# Substitutions in a minibinder for FAM136A

The target is protein FAM136A from Cicadellinae.

Target sequence: MEGYKRDEIQNAYEKQVNYIDKMYLRDIKKDMFECSAKCCENKTASVEEVNYCVDKCSAKYQEAHNYCINEFKNYQHRLQRCVSECNDAAKDRLGAQTSNAEVEAASKMFEDCARICIDKHVDLLPQFAKNVQEVLRQKMATNKVKPG

Starting binder sequence: DLMIAAMVFFAKMEFFDKLGDLLEENKDESIEELIEKIKELLEEVLEENSDVIPEEEQEEIKEELEELLQDEEYLSEIETAAKTGFFIFIIVKL

Structure prediction before any mutation:
């Protein structure tokens, strides 16, 4: 039983995901559906031509969504690595004939180390999310400019 | 879906946190008994999150656990963790 609270990082993480969706991804998704609906109105196109049209409408949303997925996965992997290092450090303190007191001390060291990892990543989350938003804003601005 | 990916990530964290408790409480169980309890734990966690995690993602998580539970090296780590009371924070890699 550990003393740190998973709910705090989960709540903060979900808040950022919801905000990015509401402010950026949802509008791009709406544009994708409107574009797709227009593809389906073409009664002279073949099935293959309509499917190609719909696929093209999805490209901008897929790009933005995949960017977000990959960035949040990178954040998750950083947290996982941090906790894994705590585990390795705690295991290094255990020998072949380790007493119960030494096991308990190593377990406490792990818990303290993991708490620091979680607190650090909670602190990083606002700046991490801000960086994601900046890239999304740049993608949205680029998509609205059409040369020629 | 970005929110679904978040829910899966946190369900996996919940599972591994509870796995630590399970192993600590069952130090004397055989590996075969531990495997069964571990599978039941995952089912419980997925059921608690079934309204936010689609069935397709739930089945993928179950398949990942099944693969891990057939890995002799992973089972050896689980058995060691149960006997020592010392746990690896093991997140199933995507």
């Amino acid at each position: 039983m550990e003393g740190y609270k998973r709910d705090e990082i989960q709540n903060a993480y979900e808040k950022q995901v919801n905000y990015i969706d509401k402010m950026y991804l949802r509008d791009i998704k709406k544009d994708m559906f409107e574009c797709s609906a227009k593809c389906c109105e073409n009664k002279t196109a073949s099935v293959e031509e309509v499917n190609y049209c719909v696929d093209k409408c999805s490209a901008k949303y897929q790009e933005a969504h995949n960017y977000c997925i990959n960035e949040f996965k990178n954040y998750q992997h950083r947290l996982q690595r941090c906790v894994s290092e705590c585990n390795d450090a705690a295991k290094d303190r255990l020998g072949a004939q380790t007493s119960n007191a030494e096991v308990e001390a190593a377990s406490k060291m792990f818990e303290d180390c993991a708490r620091i990892c979680i607190d650090k990543h909670v602190d990083l989350l606002p700046q991490f999310a801000k960086n994601v938003q900046e890239v999304l804003r740049q993608k949205m601005a680029t998509n609205k400019v059409k040369p020629g | 879906d970005l929110m679904i990916a978040a829910m899966v990530f946190f369900a996996k964290m919940e599972f591994f946190d509870k796995l630590g408790d399970l192993l600590e409480e069952n130090k004397d169980e055989s590996i075969e008994e531990l495997i069964e309890k571990i599978k039941e734990l995952l089912e419980e966690v997925l059921e608690e999150n079934s309204d936010v995690i689609p069935e397709e993602e739930q089945e993928e998580i179950k398949e990942e656990l099944e693969e891990l539970l057939q890995d002799e090296e992973y089972l050896s780590e689980i058995e060691t963790a149960a006997k020592t009371g010392f746990f690896i924070f093991i997140i199933v890699k995507l």

All structures and outcomes here are model predictions, and none has been checked by experiment.

## Design 1

Q: What does D1→Y do at the binder's N-terminus?

A: It scores far below the reference (the best design so far, here the starting binder) and is dropped. D1 only grazes target H65 and I69, and with tyrosine the model cannot place the binder reliably. Such faint contacts do not explain so large a loss.

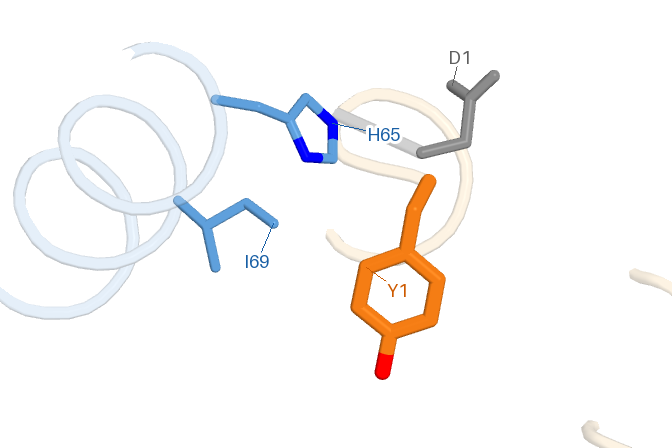
D1→Y beside target H65 and I69, with the old side chain in gray, the new one in orange and target residues in blue. Each close-up shows one of several predicted models, with close polar atoms joined by dashes; only those that persist from model to model count as bonds in the text.

## Design 2

Q: How does I88→M fare in the binder's C-terminal loop?

A: It scores level with the reference and is not kept. Both hydrophobic side chains just brush target N87, so exchanging a branched one for a flexible one appears to matter little.

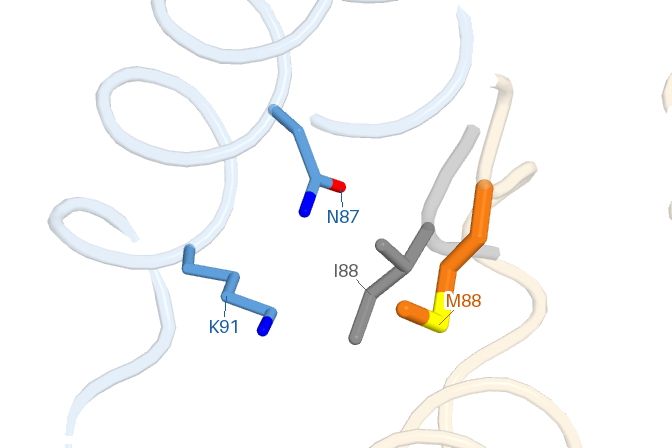
I88→M with target N87 and K91.

## Design 3

Q: What comes of A5→M + F86→I, in the binder's first helix and C-terminal loop?

A: The modelled interface improves, and this design becomes the reference. A5 hardly reaches target I69 and Q76, whereas the longer methionine packs against target I69 and F72, plausibly covering exposed hydrophobic surface. At binder position 86, isoleucine keeps target L94 and S107, gives up A90 and K91, and picks up A106. Binder F9 also gains target L79, and binder T84 gains target L94. Because the substitutions arrive together, neither can be credited alone.

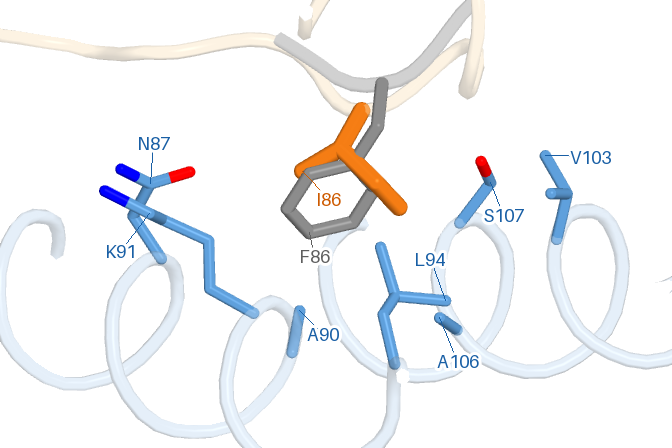
F86→I among target A90, K91, L94, A106 and S107.

## Design 4

Q: What happens with M5→K in the binder's first helix?

A: A much weaker binder is predicted, so methionine stays. M5 lies against target I69 and F72, but lysine yields no dependable model of the complex. The two side chains are similar in length, which suggests that the trouble is a charge on this nonpolar patch, perhaps compounded by nearby target K73.

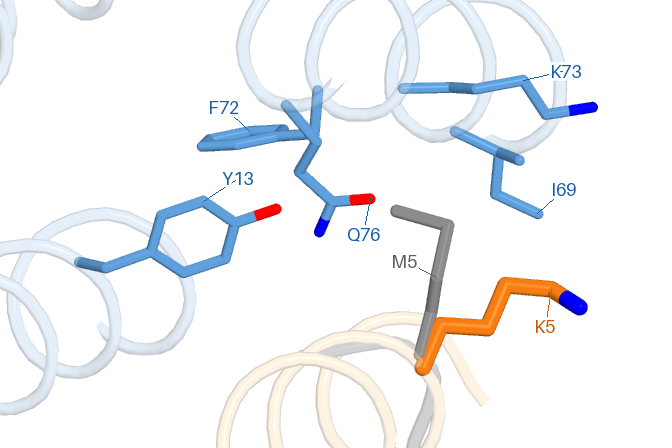
M5→K with target I69, F72 and K73.

## Design 5

Q: What is the effect of F89→Y in the binder's C-terminal loop?

A: The modelled interface is about as good as before, and the reference stands. Tyrosine preserves the ring's contact with target V83 and also reaches target F110. The hydroxyl seems to be tolerated, but the added contact brings no clear benefit.

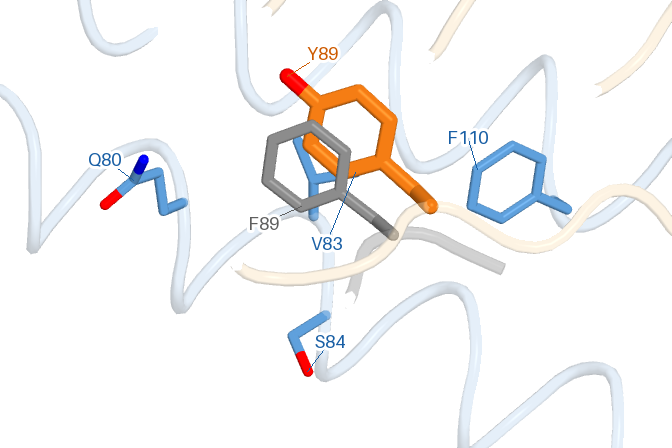
F89→Y with target V83 and F110.

## Design 6

Q: How does the binder's first helix respond to F10→N + E14→W?

A: The modelled interface deteriorates sharply, and both substitutions are discarded. Binder F10 rests on target I9, Q10 and Y13, while the smaller, polar asparagine retains only Q10. Tryptophan at binder position 14 packs on target R6 as glutamate does, but removes a negative charge beside that arginine. Farther off, binder T84 loses target L94 and binder I86 loses target A106. The missing phenyl ring is a plausible cause, though the two substitutions cannot be separated.

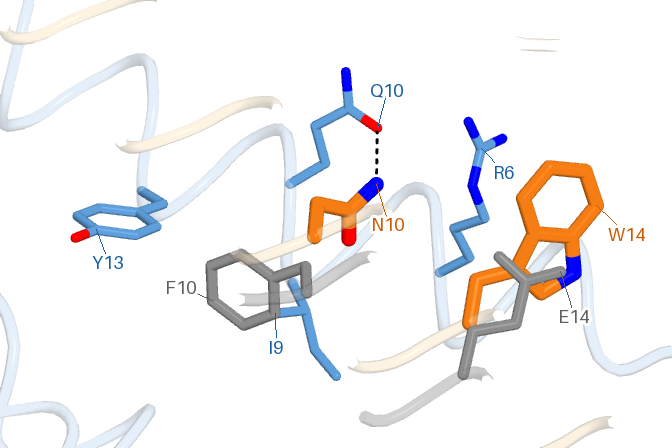
F10→N + E14→W with target R6, I9, Q10 and Y13.

## Design 7

Q: Where does F9→V + I88→Y, in the binder's first helix and C-terminal loop, leave the design?

A: It scores far below the reference and is set aside. Binder F9 spans target Q76, L79 and Q80, while binder I88 only skims target N87. With both replaced, the binder has no reliable placement. Valine may be too short to stand in for the ring, and it is less suited to a helix, but the bulky tyrosine could share the blame.

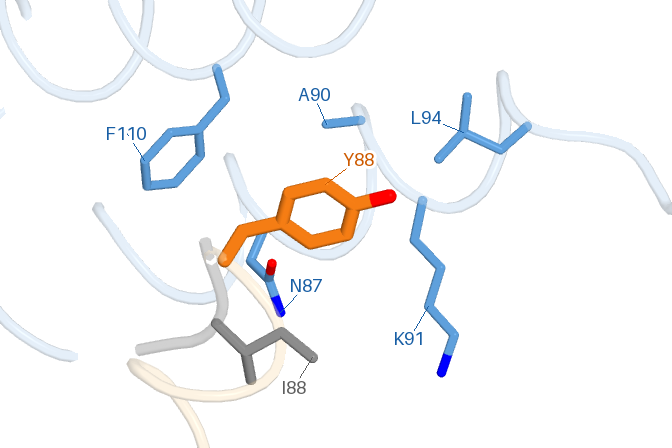
I88→Y with target N87, A90, K91, L94 and F110.

## Design 8

Q: What does F9→N do on its own?

A: This design is expected to be a far weaker binder, so F9 stays. The phenylalanine's packing on target Q76, L79 and Q80 gives way to a complex the model cannot settle on. Asparagine could in principle hydrogen-bond to the glutamines, but it probably lacks the broad nonpolar surface this spot needs.

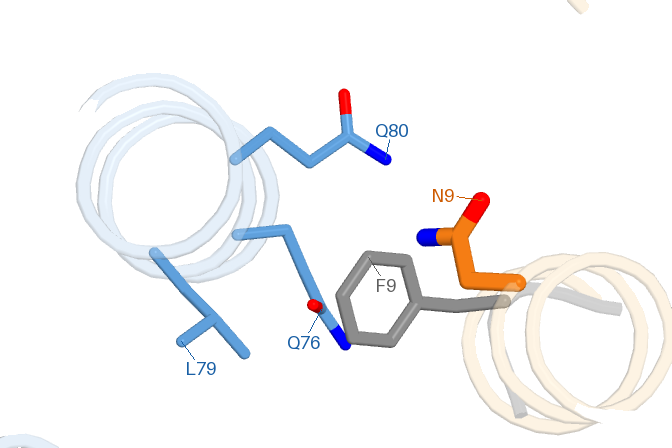
F9→N with target Q76, L79 and Q80.

## Design 9

Q: What follows from M7→R in the binder's first helix?

A: The design scores above the reference and replaces it, carrying R7 forward with M5 and I86. Methionine merely lies against target E14, whereas arginine forms a salt bridge with it. Pairing opposite charges is the likely source of the gain. It comes even though binder T84 loses target L94 and binder I86 loses target A106, suggesting that those contacts are dispensable.

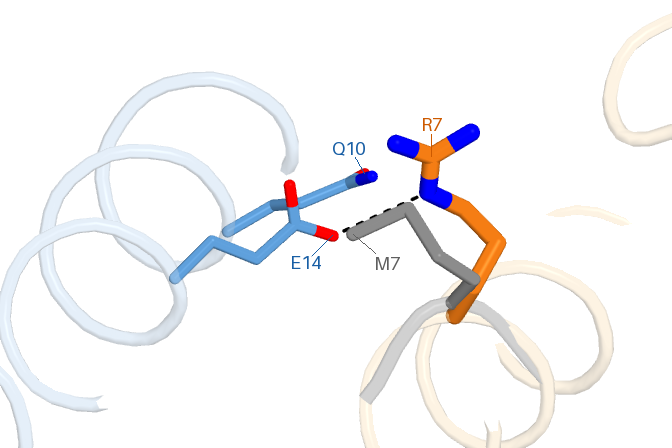
M7→R with target Q10 and E14.

## Design 10

Q: Does N49→K in the binder's second helix make a difference?

A: Predicted binding is essentially unchanged, and the substitution is not adopted. Neither asparagine nor lysine keeps in contact with the target, so the new charge has no evident partner there. Binder M13 gains a contact with target L79, without apparent benefit.

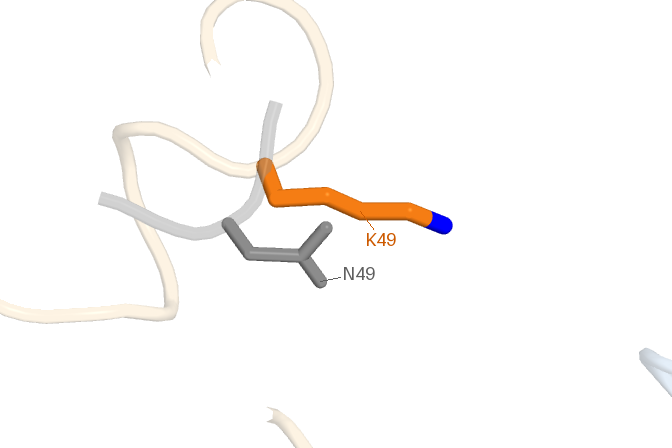
N49→K, with no target residue near enough to draw.

## Design 11

Q: What about L65→V in the binder's third helix?

A: The design scores on a par with the reference, which is retained. Both residues stay clear of the target, and the shorter side chain seems to be accommodated. A new contact between binder V92 and target S84 does not shift the outcome.

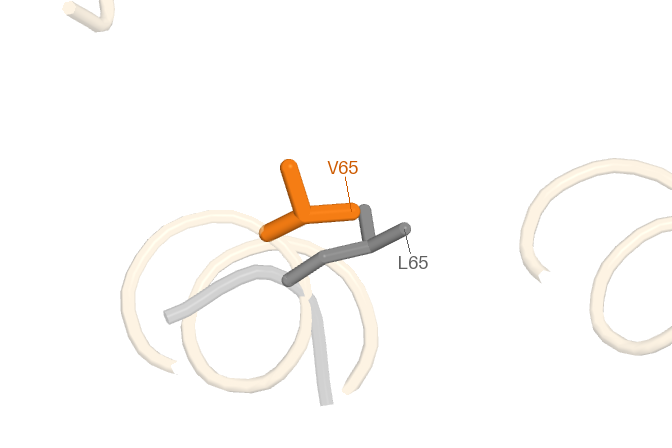
L65→V, with no target residue within drawing range.

## Design 12

Q: How does V45→I + T84→S, in the binder's second and fourth helices, turn out?

A: The modelled interface holds steady, and neither substitution is kept. Binder position 45 makes no lasting target contact with either residue, and serine at 84 grazes target V103 just as threonine does. In the binder's C-terminal loop, I88 gains target F110, while F89 packs on target K91 and makes a backbone hydrogen bond with target N87. Once again, extra loop contacts do not add up to a better design.

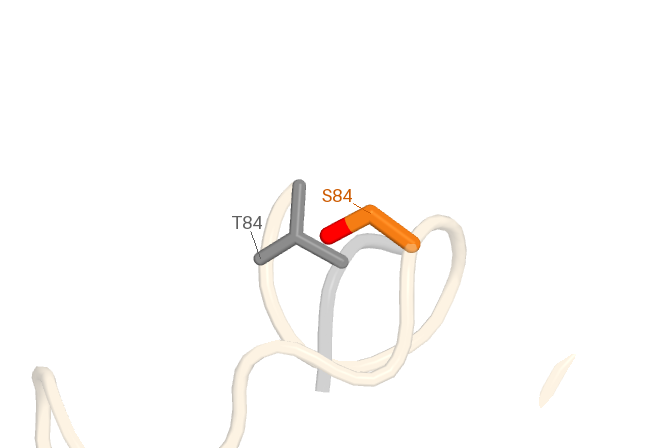
T84→S, with no target residue close enough to show.

## Design 13

Q: What results from A6→L in the binder's first helix?

A: A weaker binder is expected, and alanine stays. Leucine keeps alanine's contact with target Y13 and adds target V17, but binder F9 loses target L79 and binder M13 loses target R6. The larger side chain probably props the helix away from the target, costing its neighbours more than it gains.

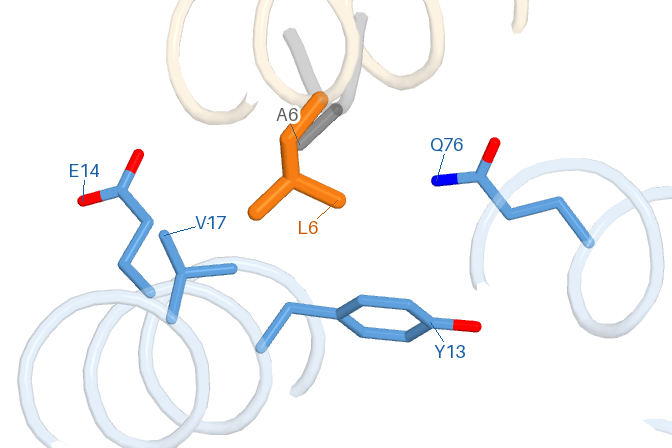
A6→L with target Y13, E14, V17 and Q76.

## Design 14

Q: What does I31→L + T84→S, in the binder's second and fourth helices, change?

A: The design scores about the same as the reference and is not carried forward. Binder position 31 is away from the interface before and after, and serine at 84 lets go of threonine's faint contact with target V103. Together with design 12, this suggests that the threonine's methyl group contributes little.

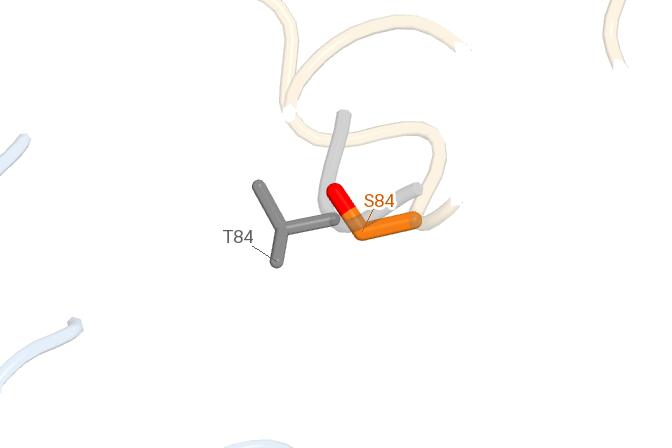
T84→S, with no target residue nearby to display.

## Design 15

Q: How does M13→I + I90→F, in the binder's first helix and C-terminal loop, compare?

A: Predicted binding hardly moves, so the reference remains. Isoleucine at binder position 13 keeps target R6 but loses target M1. Binder I90 packs on target F110, while phenylalanine in its place finds no consistent partner. Both lost contacts seem peripheral, although opposing effects of the two substitutions cannot be excluded.

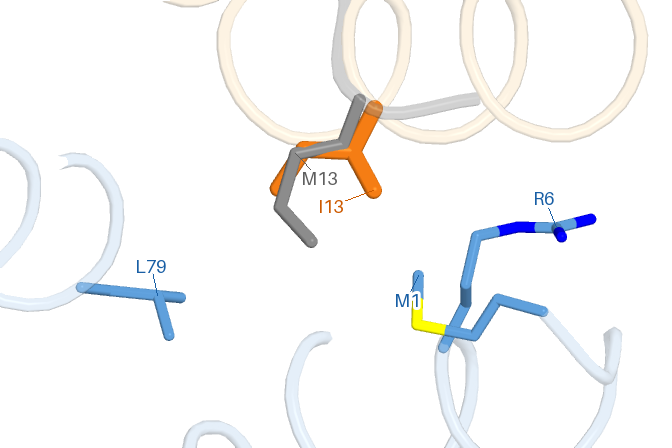
M13→I with target M1, R6 and L79.

## Design 16

Q: What is the outcome of F9→Q in the binder's first helix?

A: The modelled interface deteriorates greatly, and the substitution is rejected. Glutamine still packs on target Q76 and hydrogen-bonds to target Q80, but it loses the ring's packing on L79 and Q80. The hydrogen bond apparently cannot repay that loss, in line with the result for asparagine.

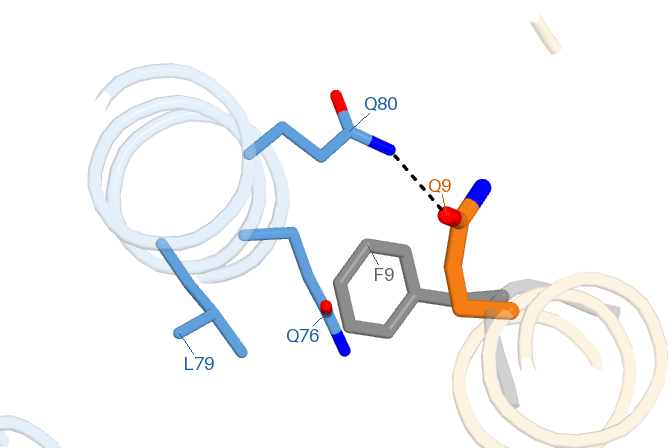
F9→Q with target Q76, L79 and Q80.

## Design 17

Q: And how does F9→K fare at the same binder position?

A: It scores far below the reference, which keeps its phenylalanine. Where the ring covers target Q76, L79 and Q80, lysine leaves no trustworthy binding arrangement. It has a long aliphatic stem, but its charged tip has no acidic partner among these residues. Like the other replacements here, it lacks the flat hydrophobic face that seems to matter.

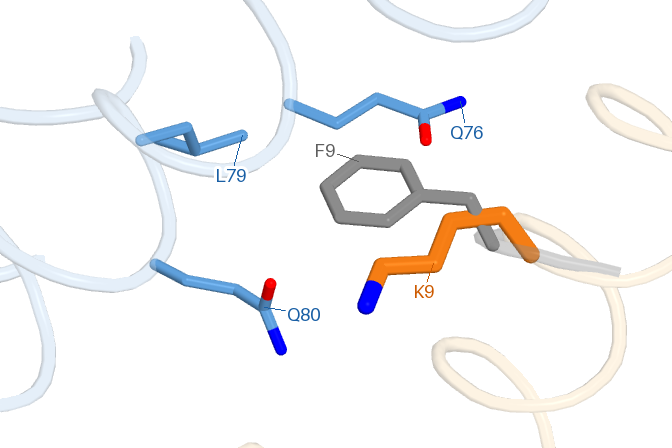
F9→K with target Q76, L79 and Q80.

## Design 18

Q: What does A6→H do in the binder's first helix?

A: The design is predicted to bind much more weakly and is dropped. Histidine contacts target Y13 as alanine does, but binder F9 loses target L79, just as with leucine. The shared loss points to crowding at binder position 6. Histidine's rigid, polar ring may explain why it does worse than leucine.

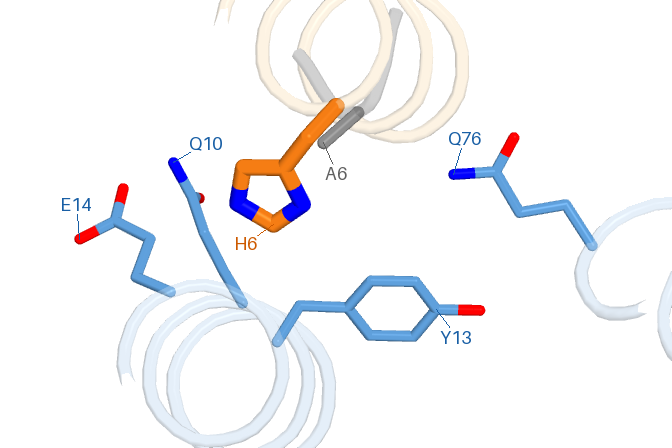
A6→H with target Q10, Y13, E14 and Q76.

## The resulting binder

The best design overall is design 9, which combines A5→M + M7→R + F86→I. It scores far above the starting binder, and its interface is predicted with confidence.

Final binder sequence: DLMIMARVFFAKMEFFDKLGDLLEENKDESIEELIEKIKELLEEVLEENSDVIPEEEQEEIKEELEELLQDEEYLSEIETAAKTGIFIFIIVKL

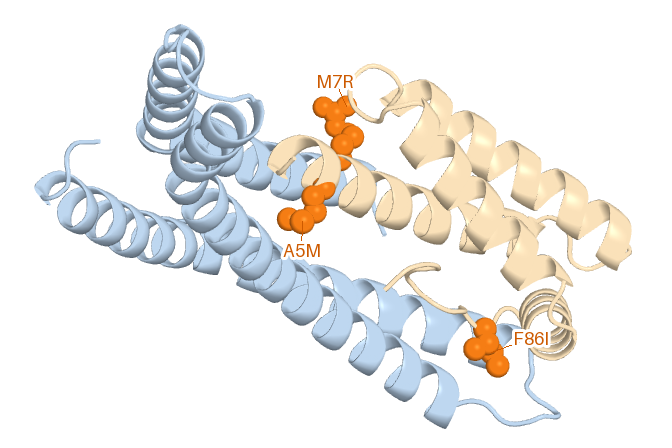
The whole final complex, with the target in pale blue, the binder in pale orange and the side chains that differ from the start as orange spheres.

## What this target wants from a binder

The predictions favor a binder whose first helix lays a hydrophobic face against the target's helices. Binder F9, on target Q76, L79 and Q80, has the strongest support, since every design that replaces it scores far lower. Binder F10 covers target I9, Q10 and Y13 and also looks worth keeping, though it is only changed as part of a pair. Position 5 appears to suit a long, uncharged side chain such as methionine against target I69 and F72, a patch shared with binder L2. Position 6 does best with a small alanine facing target Y13.

Beside this face, the models favor complementary charge. Binder R7 pairs with target E14, and binder D17, which is never varied, pairs with target R6.

The binder's C-terminal loop adds hydrophobic contacts, with I86 on target L94, F87 and I90 on target F110, and I91 on target Q80. Several conservative substitutions in this loop make little difference, as do those tried in the other helices.

The predictions argue against polar or charged residues at binder position 9, lysine at 5, bulk at 6 and tyrosine at 1. They also caution against judging a substitution by its new contacts alone, because an added contact or hydrogen bond can come at the expense of the first helix's close fit.